Interviewer: How does the starting design, a 67-residue minibinder, sit on its target, a GntR family transcriptional regulator from Thermoactinomycetaceae?

Target: MTTKMRIDSSLPNQIANLITEQIVNNQFGPGEQLREGELAEQFGTSRAPVREAFYILEVAGLVERKPRRGSFVKEYSREELIDLLELRNLMELMALERFDLRRSATPLTEMERIVTSMRELVAKRDKAAYSHLNQQFHKCIIHFAGSKLIETHYDRLITPLRVMIKLSWENNTLDRSLEDHQQIVNVLLRGDVEGAKRILDTHNRGTIHRLEKYFQSS

Starting design: SKIEYLQTAFQFFLEGKVSKKFIEMILKFLINHADDDDEYDLFKDIKDKVDKMDDDELEEFIKKLQQ

Folding the sequences together gives this model.
Amino acid sequence: MTTKMRIDSSLPNQIANLITEQIVNNQFGPGEQLREGELAEQFGTSRAPVREAFYILEVAGLVERKPRRGSFVKEYSREELIDLLELRNLMELMALERFDLRRSATPLTEMERIVTSMRELVAKRDKAAYSHLNQQFHKCIIHFAGSKLIETHYDRLITPLRVMIKLSWENNTLDRSLEDHQQIVNVLLRGDVEGAKRILDTHNRGTIHRLEKYFQSS
Amino acid sequence: SKIEYLQTAFQFFLEGKVSKKFIEMILKFLINHADDDDEYDLFKDIKDKVDKMDDDELEEFIKKLQQ
């Protein structure tokens, strides 16, 4: 068992996490300018930690700094978002190949708890809370790999996708996503790794397809 | 830990480096990222209390937690 990774609690990192949540919750949209002074006033802090948070977010791929113009929520092309989703799918399938009922019991039990909570959120149509649980569910899959290196790279990969995951949450999508997650848990409890991989691959490719339709209809 | 994360945010508030709204947002962030029901219930209980407080009440609340 590996030691759980500590969350960086410095003021700039806490500010970066809050700005990320605001971006995910559509308080700042793609291409929107992030204003250092306004955020500093909102947080009751000086400008310096906000500026450092913008740098953190730029490295994470959520913010783009344009010299002399300011800092903006980064925009991703259709192709870039599809590339990120394909990479996410490949990493999750690789992690599933390492699933073992004995070693993977803790993350599997957590997946069961998450699906139970997801069911309540779908009934309430709480898309934002569902999106956070969905991220936790997929992180449990990554834990089957038994590798901190893989976990670290996965976390970096999925950071920009959090906006995209929210965009794909239509009411019909919530119900299907819940069923897919429940089925993945059910087959893993039976030790059926290949079944879990097929369901997960289909689920993740369904997200790509819905994103493609979104760009075509816009 | 997430508890240490919150305690650090509380300390920033006591030092005048962040607003009460920042603390409310941190609690919502921690609730949204809870790993299990116990963490969720803990941060939700704290958030429900903090949401009803003014700045002076929050300062007193944090100081009691540090005792």

Designer: Its first helix lays Tyr5, Thr8 and Phe12 along the target's stretch from Ile7 to Asn17. From the second helix, Phe22, Met25 and Ile26 cover a hydrophobic patch formed by target Leu11, Ile15, Leu18 and Phe43. All structures and binding effects here are computed predictions, not experimental measurements.

Interviewer: What comes of changing the binder's phenylalanine 29 to tyrosine and alanine 34 to proline?

Designer: Phe29 rests against target Asn17 and Glu21, while Ala34 has no lasting contact. Predicted affinity increases, and this becomes the working design. Tyr29 keeps the packing and hydrogen-bonds to Asn17, Pro34 meets target Ala129 and His132, and binder Asn32 and His33 join the interface. The added hydroxyl and a stiffer loop may both help.

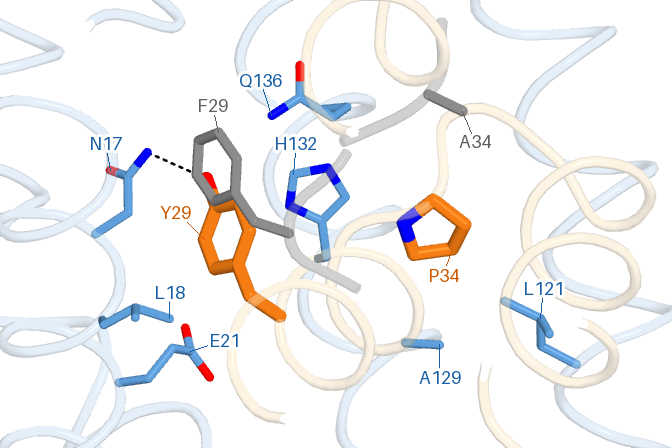
Phenylalanine 29 to tyrosine and alanine 34 to proline, with old side chains gray, new ones orange, and target residues including Asn17, Glu21 and His132 blue. Only one of the repeated predictions is pictured each time, with dashes for its possible hydrogen bonds; the text goes by what most predictions agree on, which may be fewer bonds.

Interviewer: And asparagine 32 to histidine with histidine 33 to glutamine?

Designer: Both original residues hydrogen-bond to target Glu21, and His33 also to target Arg162. This variant ranks lower. His32 only grazes target His132 and Gln33 has no stable partner, so the lost polar network is the likely cost.

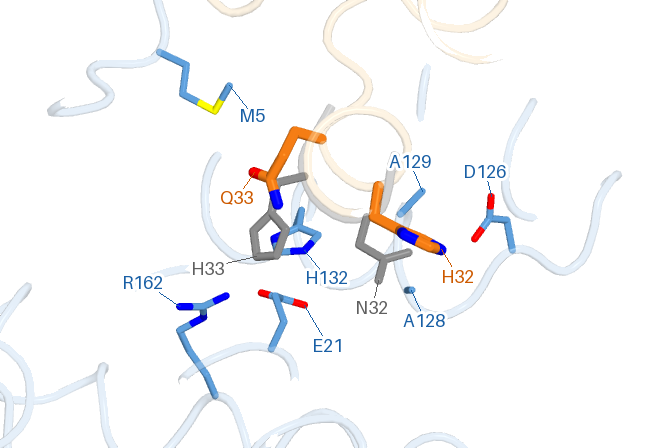
Asparagine 32 to histidine and histidine 33 to glutamine, with target Glu21, His132 and Arg162.

Interviewer: What about lysine 2 to histidine and aspartate 36 to asparagine?

Designer: Lys2 lies against target Ile7, and Asp36 forms a salt bridge with target Arg113. Predicted binding is weaker. Neither replacement holds a contact, and binder Asp37 loses its hydrogen bonding to target Ser117. Removing the charge may release this loop.

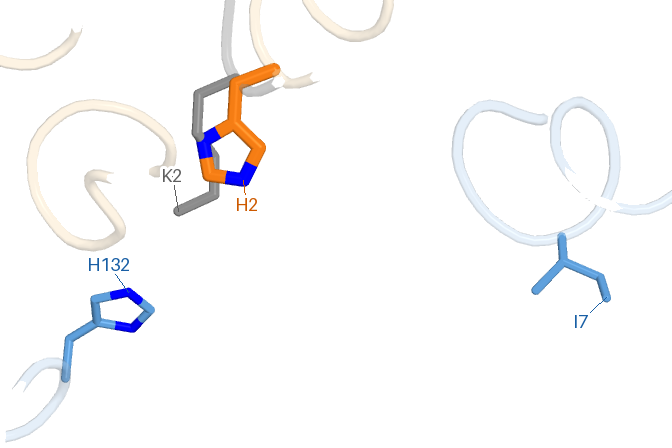
Lysine 2 to histidine, with target Ile7 and His132.

Interviewer: How do methionine 25 to glutamine and histidine 33 to tyrosine fare?

Designer: Met25 covers target Leu18 and Phe43, and His33 engages target Glu21, His132 and Arg162. The pair scores below the working design. Both replacements keep those partners, so their own contacts don't explain it, though binder Tyr29 loses its hydrogen bond nearby.

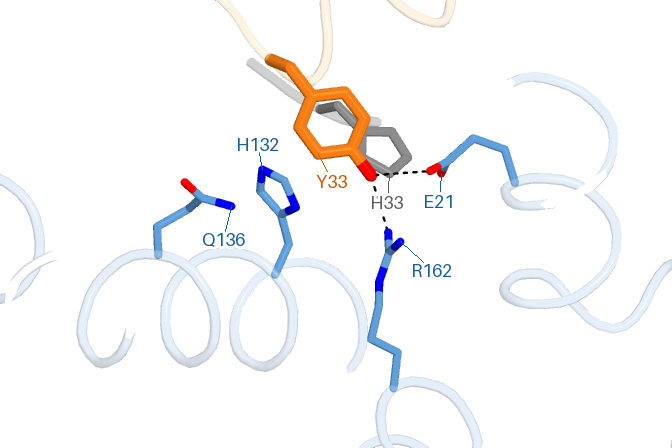
Histidine 33 to tyrosine, with target Glu21, His132 and Arg162.

Interviewer: Take threonine 8 to asparagine and tyrosine 40 to serine.

Designer: Thr8 touches target Ser9. Tyr40 spans target Leu121, Lys124 and Ala129 and hydrogen-bonds to Asp126. The change is predicted to diminish binding. Asn8 adds a hydrogen bond to Ser9, but Ser40 loses the ring's contacts, probably because it is too short.

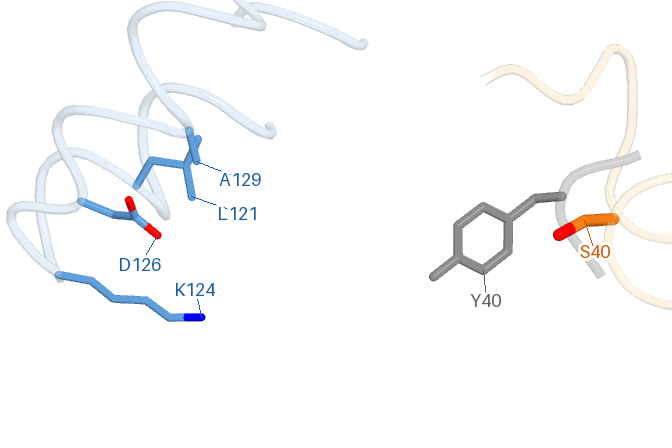
Tyrosine 40 to serine, with target Leu121, Lys124, Asp126 and Ala129.

Interviewer: What happens with aspartate 35 to lysine and aspartate 36 to glutamate?

Designer: Both aspartates hold target Arg113, Asp35 by a backbone hydrogen bond and Asp36 by its salt bridge. Predicted affinity decreases. Lys35 keeps the backbone bond, but Glu36 only brushes the arginine. Charge alone seems insufficient at 36: the extra length, or the neighboring lysine, may upset the pairing.

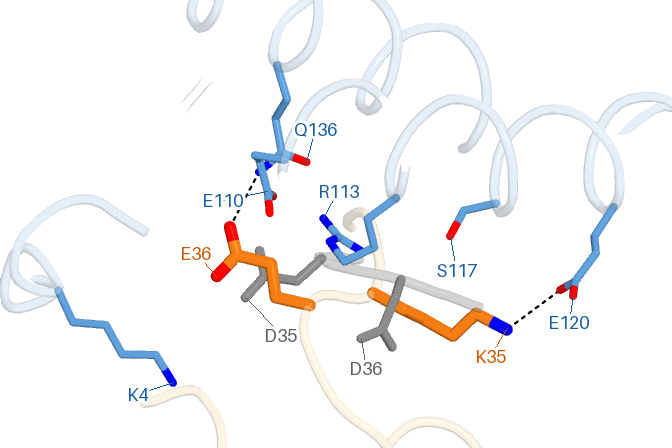
Aspartate 35 to lysine and aspartate 36 to glutamate, with target Arg113 and Ser117.

Interviewer: And lysine 17 to histidine, lysine 21 to asparagine, methionine 25 to phenylalanine and aspartate 35 to glutamate?

Designer: The lysines skim target Gln42, Gly44 and Thr45, Met25 sits on the hydrophobic patch, and Asp35 bonds to target Arg113. The combination ranks lower. His17 stays peripheral and Asn21 and Phe25 engage Gln42, but Glu35 disengages, and binder Ser19 moves its backbone bond from target Phe43 to Gly44. The bulkier ring may be nudging the helix.

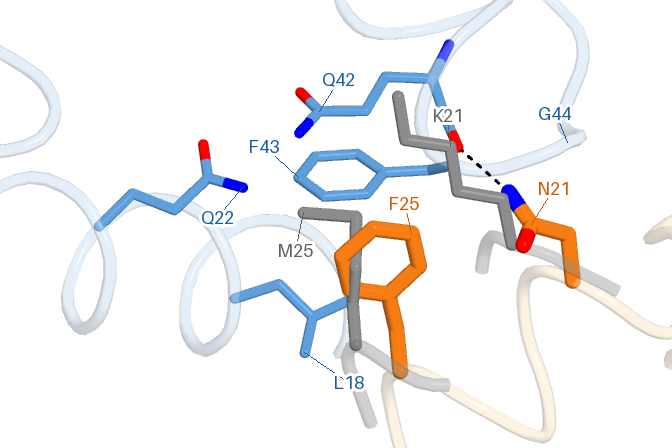
Methionine 25 to phenylalanine and lysine 21 to asparagine, with target Leu18, Gln42 and Phe43.

Interviewer: What of methionine 25 to valine with aspartate 41 to isoleucine?

Designer: Met25 spans target Leu18 and Phe43, and Asp41 pairs with target Lys124. Predicted binding is weaker. Val25 reaches only Leu18, and Ile41 cannot make the salt bridge. Either loss could account for it.

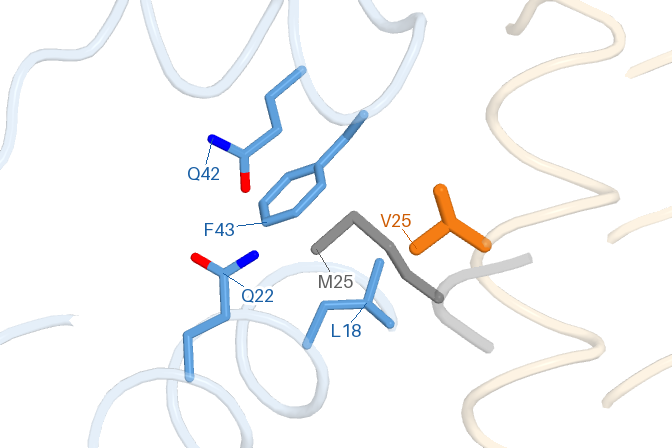
Methionine 25 to valine, with target Leu18 and Phe43.

Interviewer: Consider tyrosine 5 to tryptophan, methionine 25 to asparagine, tyrosine 29 to methionine and aspartate 36 to asparagine.

Designer: Both tyrosines hydrogen-bond to target Asn17, Met25 covers the patch, and Asp36 pairs with target Arg113. This variant scores far below the working design. The binder shifts, and although Trp5 spreads over more surface, those hydrogen bonds and the salt bridge disappear, and Asn25 misses target Phe43. Broader packing apparently cannot make up for them.

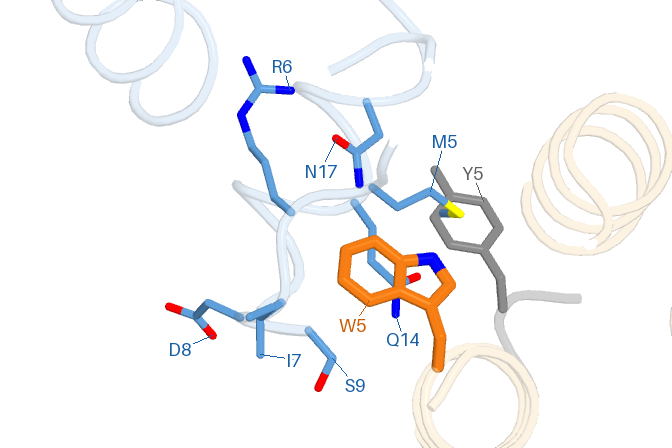
Tyrosine 5 to tryptophan, with target Ile7, Gln14 and Asn17.

Interviewer: How about lysine 2 to arginine, alanine 9 to glutamate, asparagine 32 to serine and aspartate 41 to asparagine?

Designer: Lys2 touches target Ile7, Ala9 grazes target Gln14, Asn32 bonds to target Glu21, and Asp41 pairs with target Lys124. Predicted affinity decreases sharply. The binder cannot be placed reliably, so there are no new contacts to explain why.

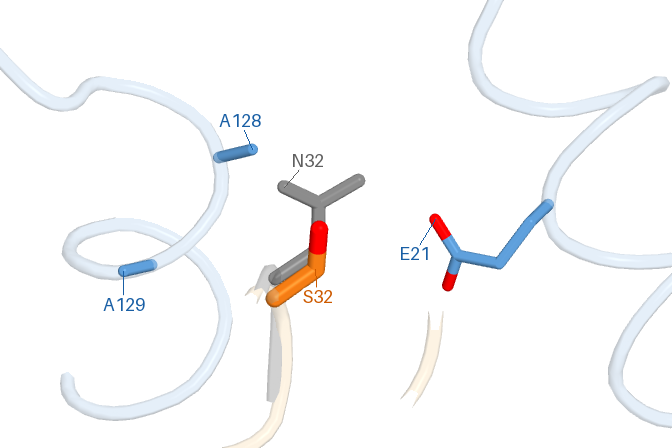
Asparagine 32 to serine, with target Glu21, Ala128 and Ala129.

Interviewer: What follows from tyrosine 5 to arginine, phenylalanine 22 to leucine, proline 34 to valine and tyrosine 40 to arginine?

Designer: Tyr5 holds target Gln14 and Asn17, Phe22 fills the hydrophobic patch, and Pro34 and Tyr40 share target Ala129. The variant ranks far lower. The binder lands elsewhere, with Arg5 at target Asp201, Leu22 on target Leu149 and His153, and Val34 and Arg40 unengaged. Losing several packing rings together probably undermines the original site.

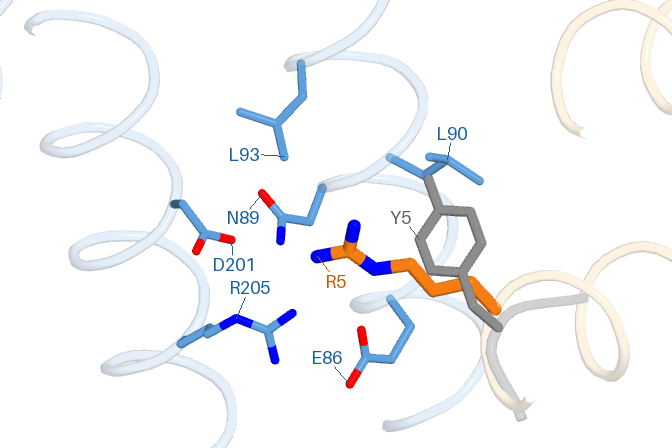
Tyrosine 5 to arginine, with the old binder overlaid on the new pose near target Leu90, Asp201 and Arg205.

Interviewer: And threonine 8 to asparagine, phenylalanine 12 to tyrosine, proline 34 to alanine and aspartate 35 to leucine?

Designer: Thr8 and Phe12 lie along target Ser9 to Leu11, Pro34 meets target Ala129 and His132, and Asp35 bonds to target Arg113. The set is predicted to diminish binding. Asn8 and Tyr12 add hydrogen bonds, but Ala34 gives up the proline's packing and Leu35 trades Arg113 for target Gln136. The loop's losses seem to outweigh the new bonds.

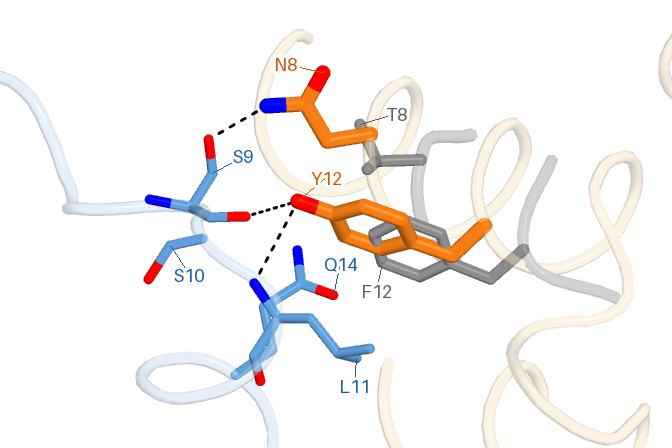
Phenylalanine 12 to tyrosine and threonine 8 to asparagine, with target Ser9, Ser10 and Leu11.

Interviewer: What about tyrosine 5 to histidine and tyrosine 29 to phenylalanine?

Designer: These are the tyrosines that hydrogen-bond to target Asn17. Predicted binding is much weaker. His5 still touches target Ile7 and Gln14, and Phe29 keeps its packing, but neither bonds to Asn17. That suggests the hydroxyls matter, without showing which matters more.

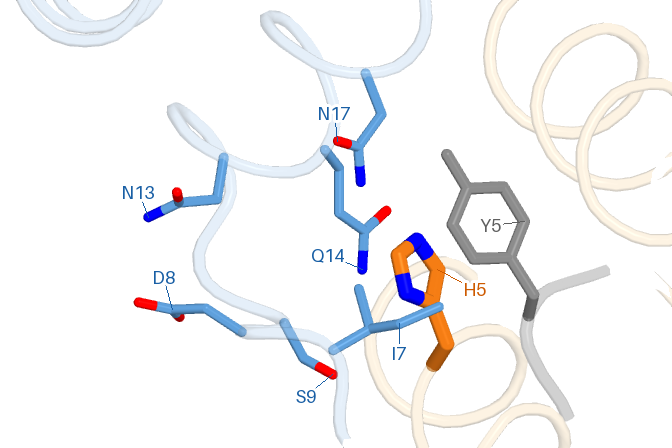
Tyrosine 5 to histidine, with target Ile7, Gln14 and Asn17.

Interviewer: Take lysine 2 to asparagine, isoleucine 3 to valine, tyrosine 5 to phenylalanine and lysine 21 to threonine.

Designer: Lys2 and Tyr5 share target Ile7, with Tyr5 also bonding to target Asn17. Ile3 has no regular partner, and Lys21 skims target Gln42. Predicted affinity decreases greatly. The binder adopts another pose, with Asn2 bonding to target Arg156, Phe5 against target Met91, Ile150 and His153, and Val3 and Thr21 free. The missing hydroxyl is a plausible cause, but it is not isolated.

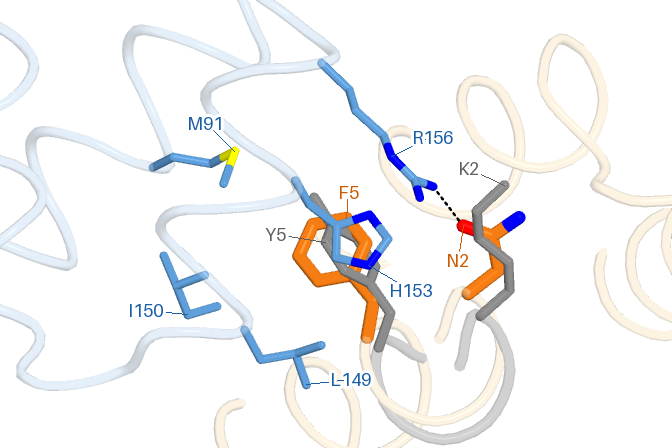
Tyrosine 5 to phenylalanine and lysine 2 to asparagine, with the old binder overlaid on the new pose near target Met91, His153 and Arg156.

Interviewer: How do lysine 17 to glutamate and asparagine 32 to glutamine compare?

Designer: Lys17 brushes target Gly44 and Thr45, while Asn32 bonds to target Glu21 and rests on Ala128. The pair ranks lower. Glu17 makes a backbone hydrogen bond with Thr45, but Gln32 has only glancing contacts, and binder Pro34 loses its packing. The longer amide may not fit here.

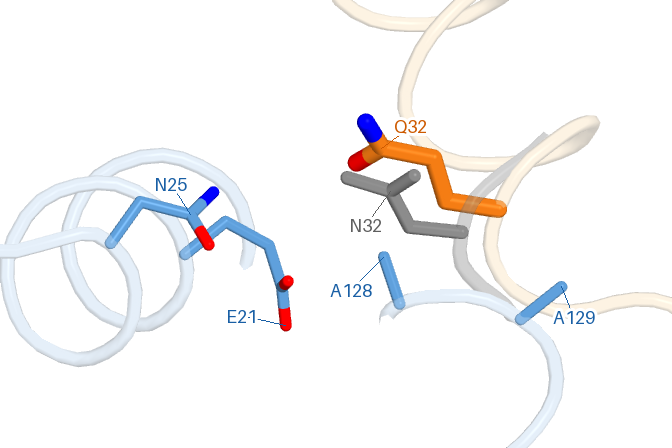
Asparagine 32 to glutamine, with target Glu21, Asn25 and Ala128.

Interviewer: And phenylalanine 12 to tyrosine, serine 19 to glycine, aspartate 37 to isoleucine and aspartate 38 to glutamate?

Designer: Phe12 lies on target Ser10 and Leu11, Ser19 bonds to the backbone of target Phe43, and Asp38 has no stable contact. Asp37 bonds to target Ser117 but sits near the like charge of Glu120. Predicted binding is stronger, and this becomes the working design. Ile37 keeps the backbone bond to Ser117 and nestles against target Glu120, Leu121 and Lys124. Tyr12 bonds to the target backbone at Ser9 and Leu11, Gly19 retains the backbone pairing, and Glu38 stays free. Exchanging repulsion for packing probably helps. Tyr12 may too, although it also appeared in a lower-ranking variant, and no substitution can take sole credit.

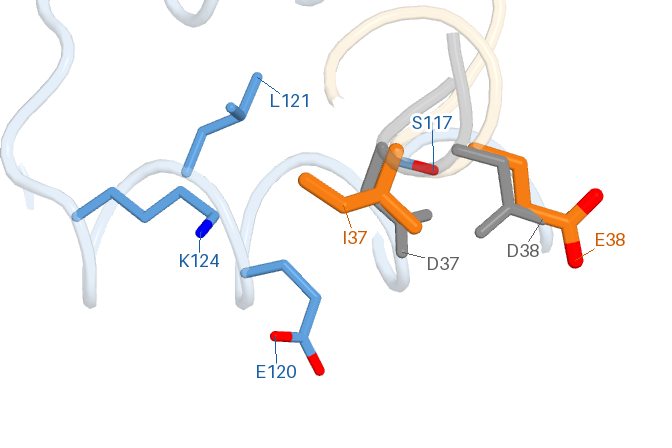
Aspartate 37 to isoleucine and aspartate 38 to glutamate, with target Ser117, Glu120, Leu121 and Lys124.

Interviewer: What happens with histidine 33 to leucine and proline 34 to threonine?

Designer: His33 bonds to target Glu21, and both residues lean on target His132. This variant scores far below the working design. Leu33 merely grazes target Ile7, Thr34 has no lasting contact, and binder Asn32 and Ile37 lose hydrogen bonds. This loop appears to position its neighbors as well.

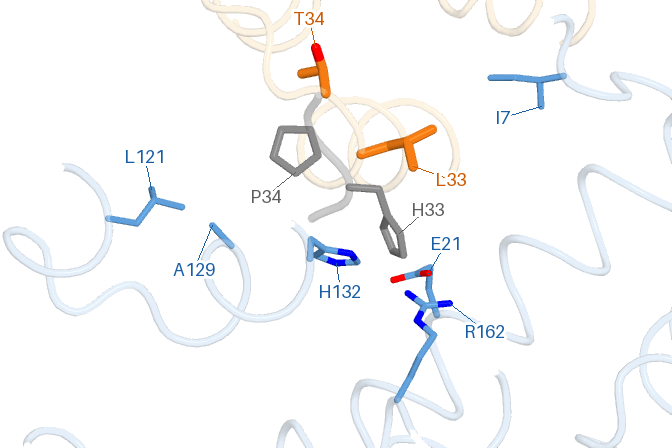
Histidine 33 to leucine and proline 34 to threonine, with target Glu21, Ala129 and His132.

Interviewer: Which design ranks highest overall?

Designer: The one carrying Tyr12, Gly19, Tyr29, Pro34, Ile37 and Glu38. It scores far above the start, and its interface is confidently predicted.

Final design: SKIEYLQTAFQYFLEGKVGKKFIEMILKYLINHPDDIEEYDLFKDIKDKVDKMDDDELEEFIKKLQQ

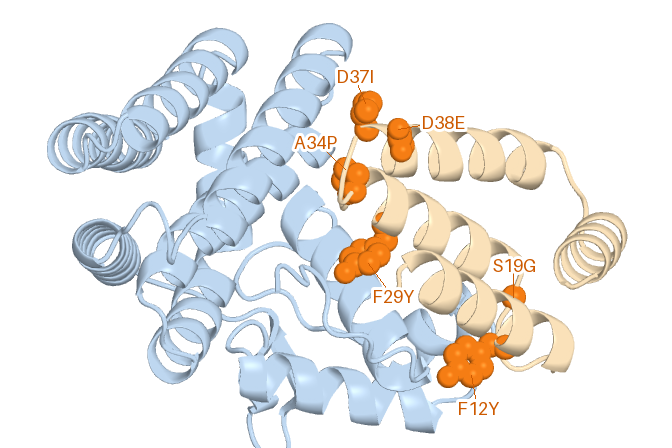
The whole final complex, with the target pale blue, the binder pale orange and side chains that differ from the start as orange spheres.

Interviewer: So what does this target want from a binder?

Designer: Since substitutions always come in groups, individual preferences are inferences. The predictions favor a hydrophobic center of Phe22, Met25 and Ile26 over the patch around target Leu18. Around it they favor rings that both pack and hydrogen-bond: Tyr5 and Tyr29 at target Asn17, Tyr40 at target Asp126, and possibly Tyr12 at the target's backbone. They also favor Asn32 and His33 facing target Glu21, proline at 34, a short acidic side chain at 36 for target Arg113, and a nonpolar one at 37.

They disfavor a negative charge beside target Glu120, removing the hydroxyls that reach target Asn17, shrinking binder position 40, and replacing the flexible Met25 with something shorter, bulkier or more polar. From binder position 32 to 36, even conservative substitutions are best avoided, as the fit appears to depend on length and shape as well as chemistry.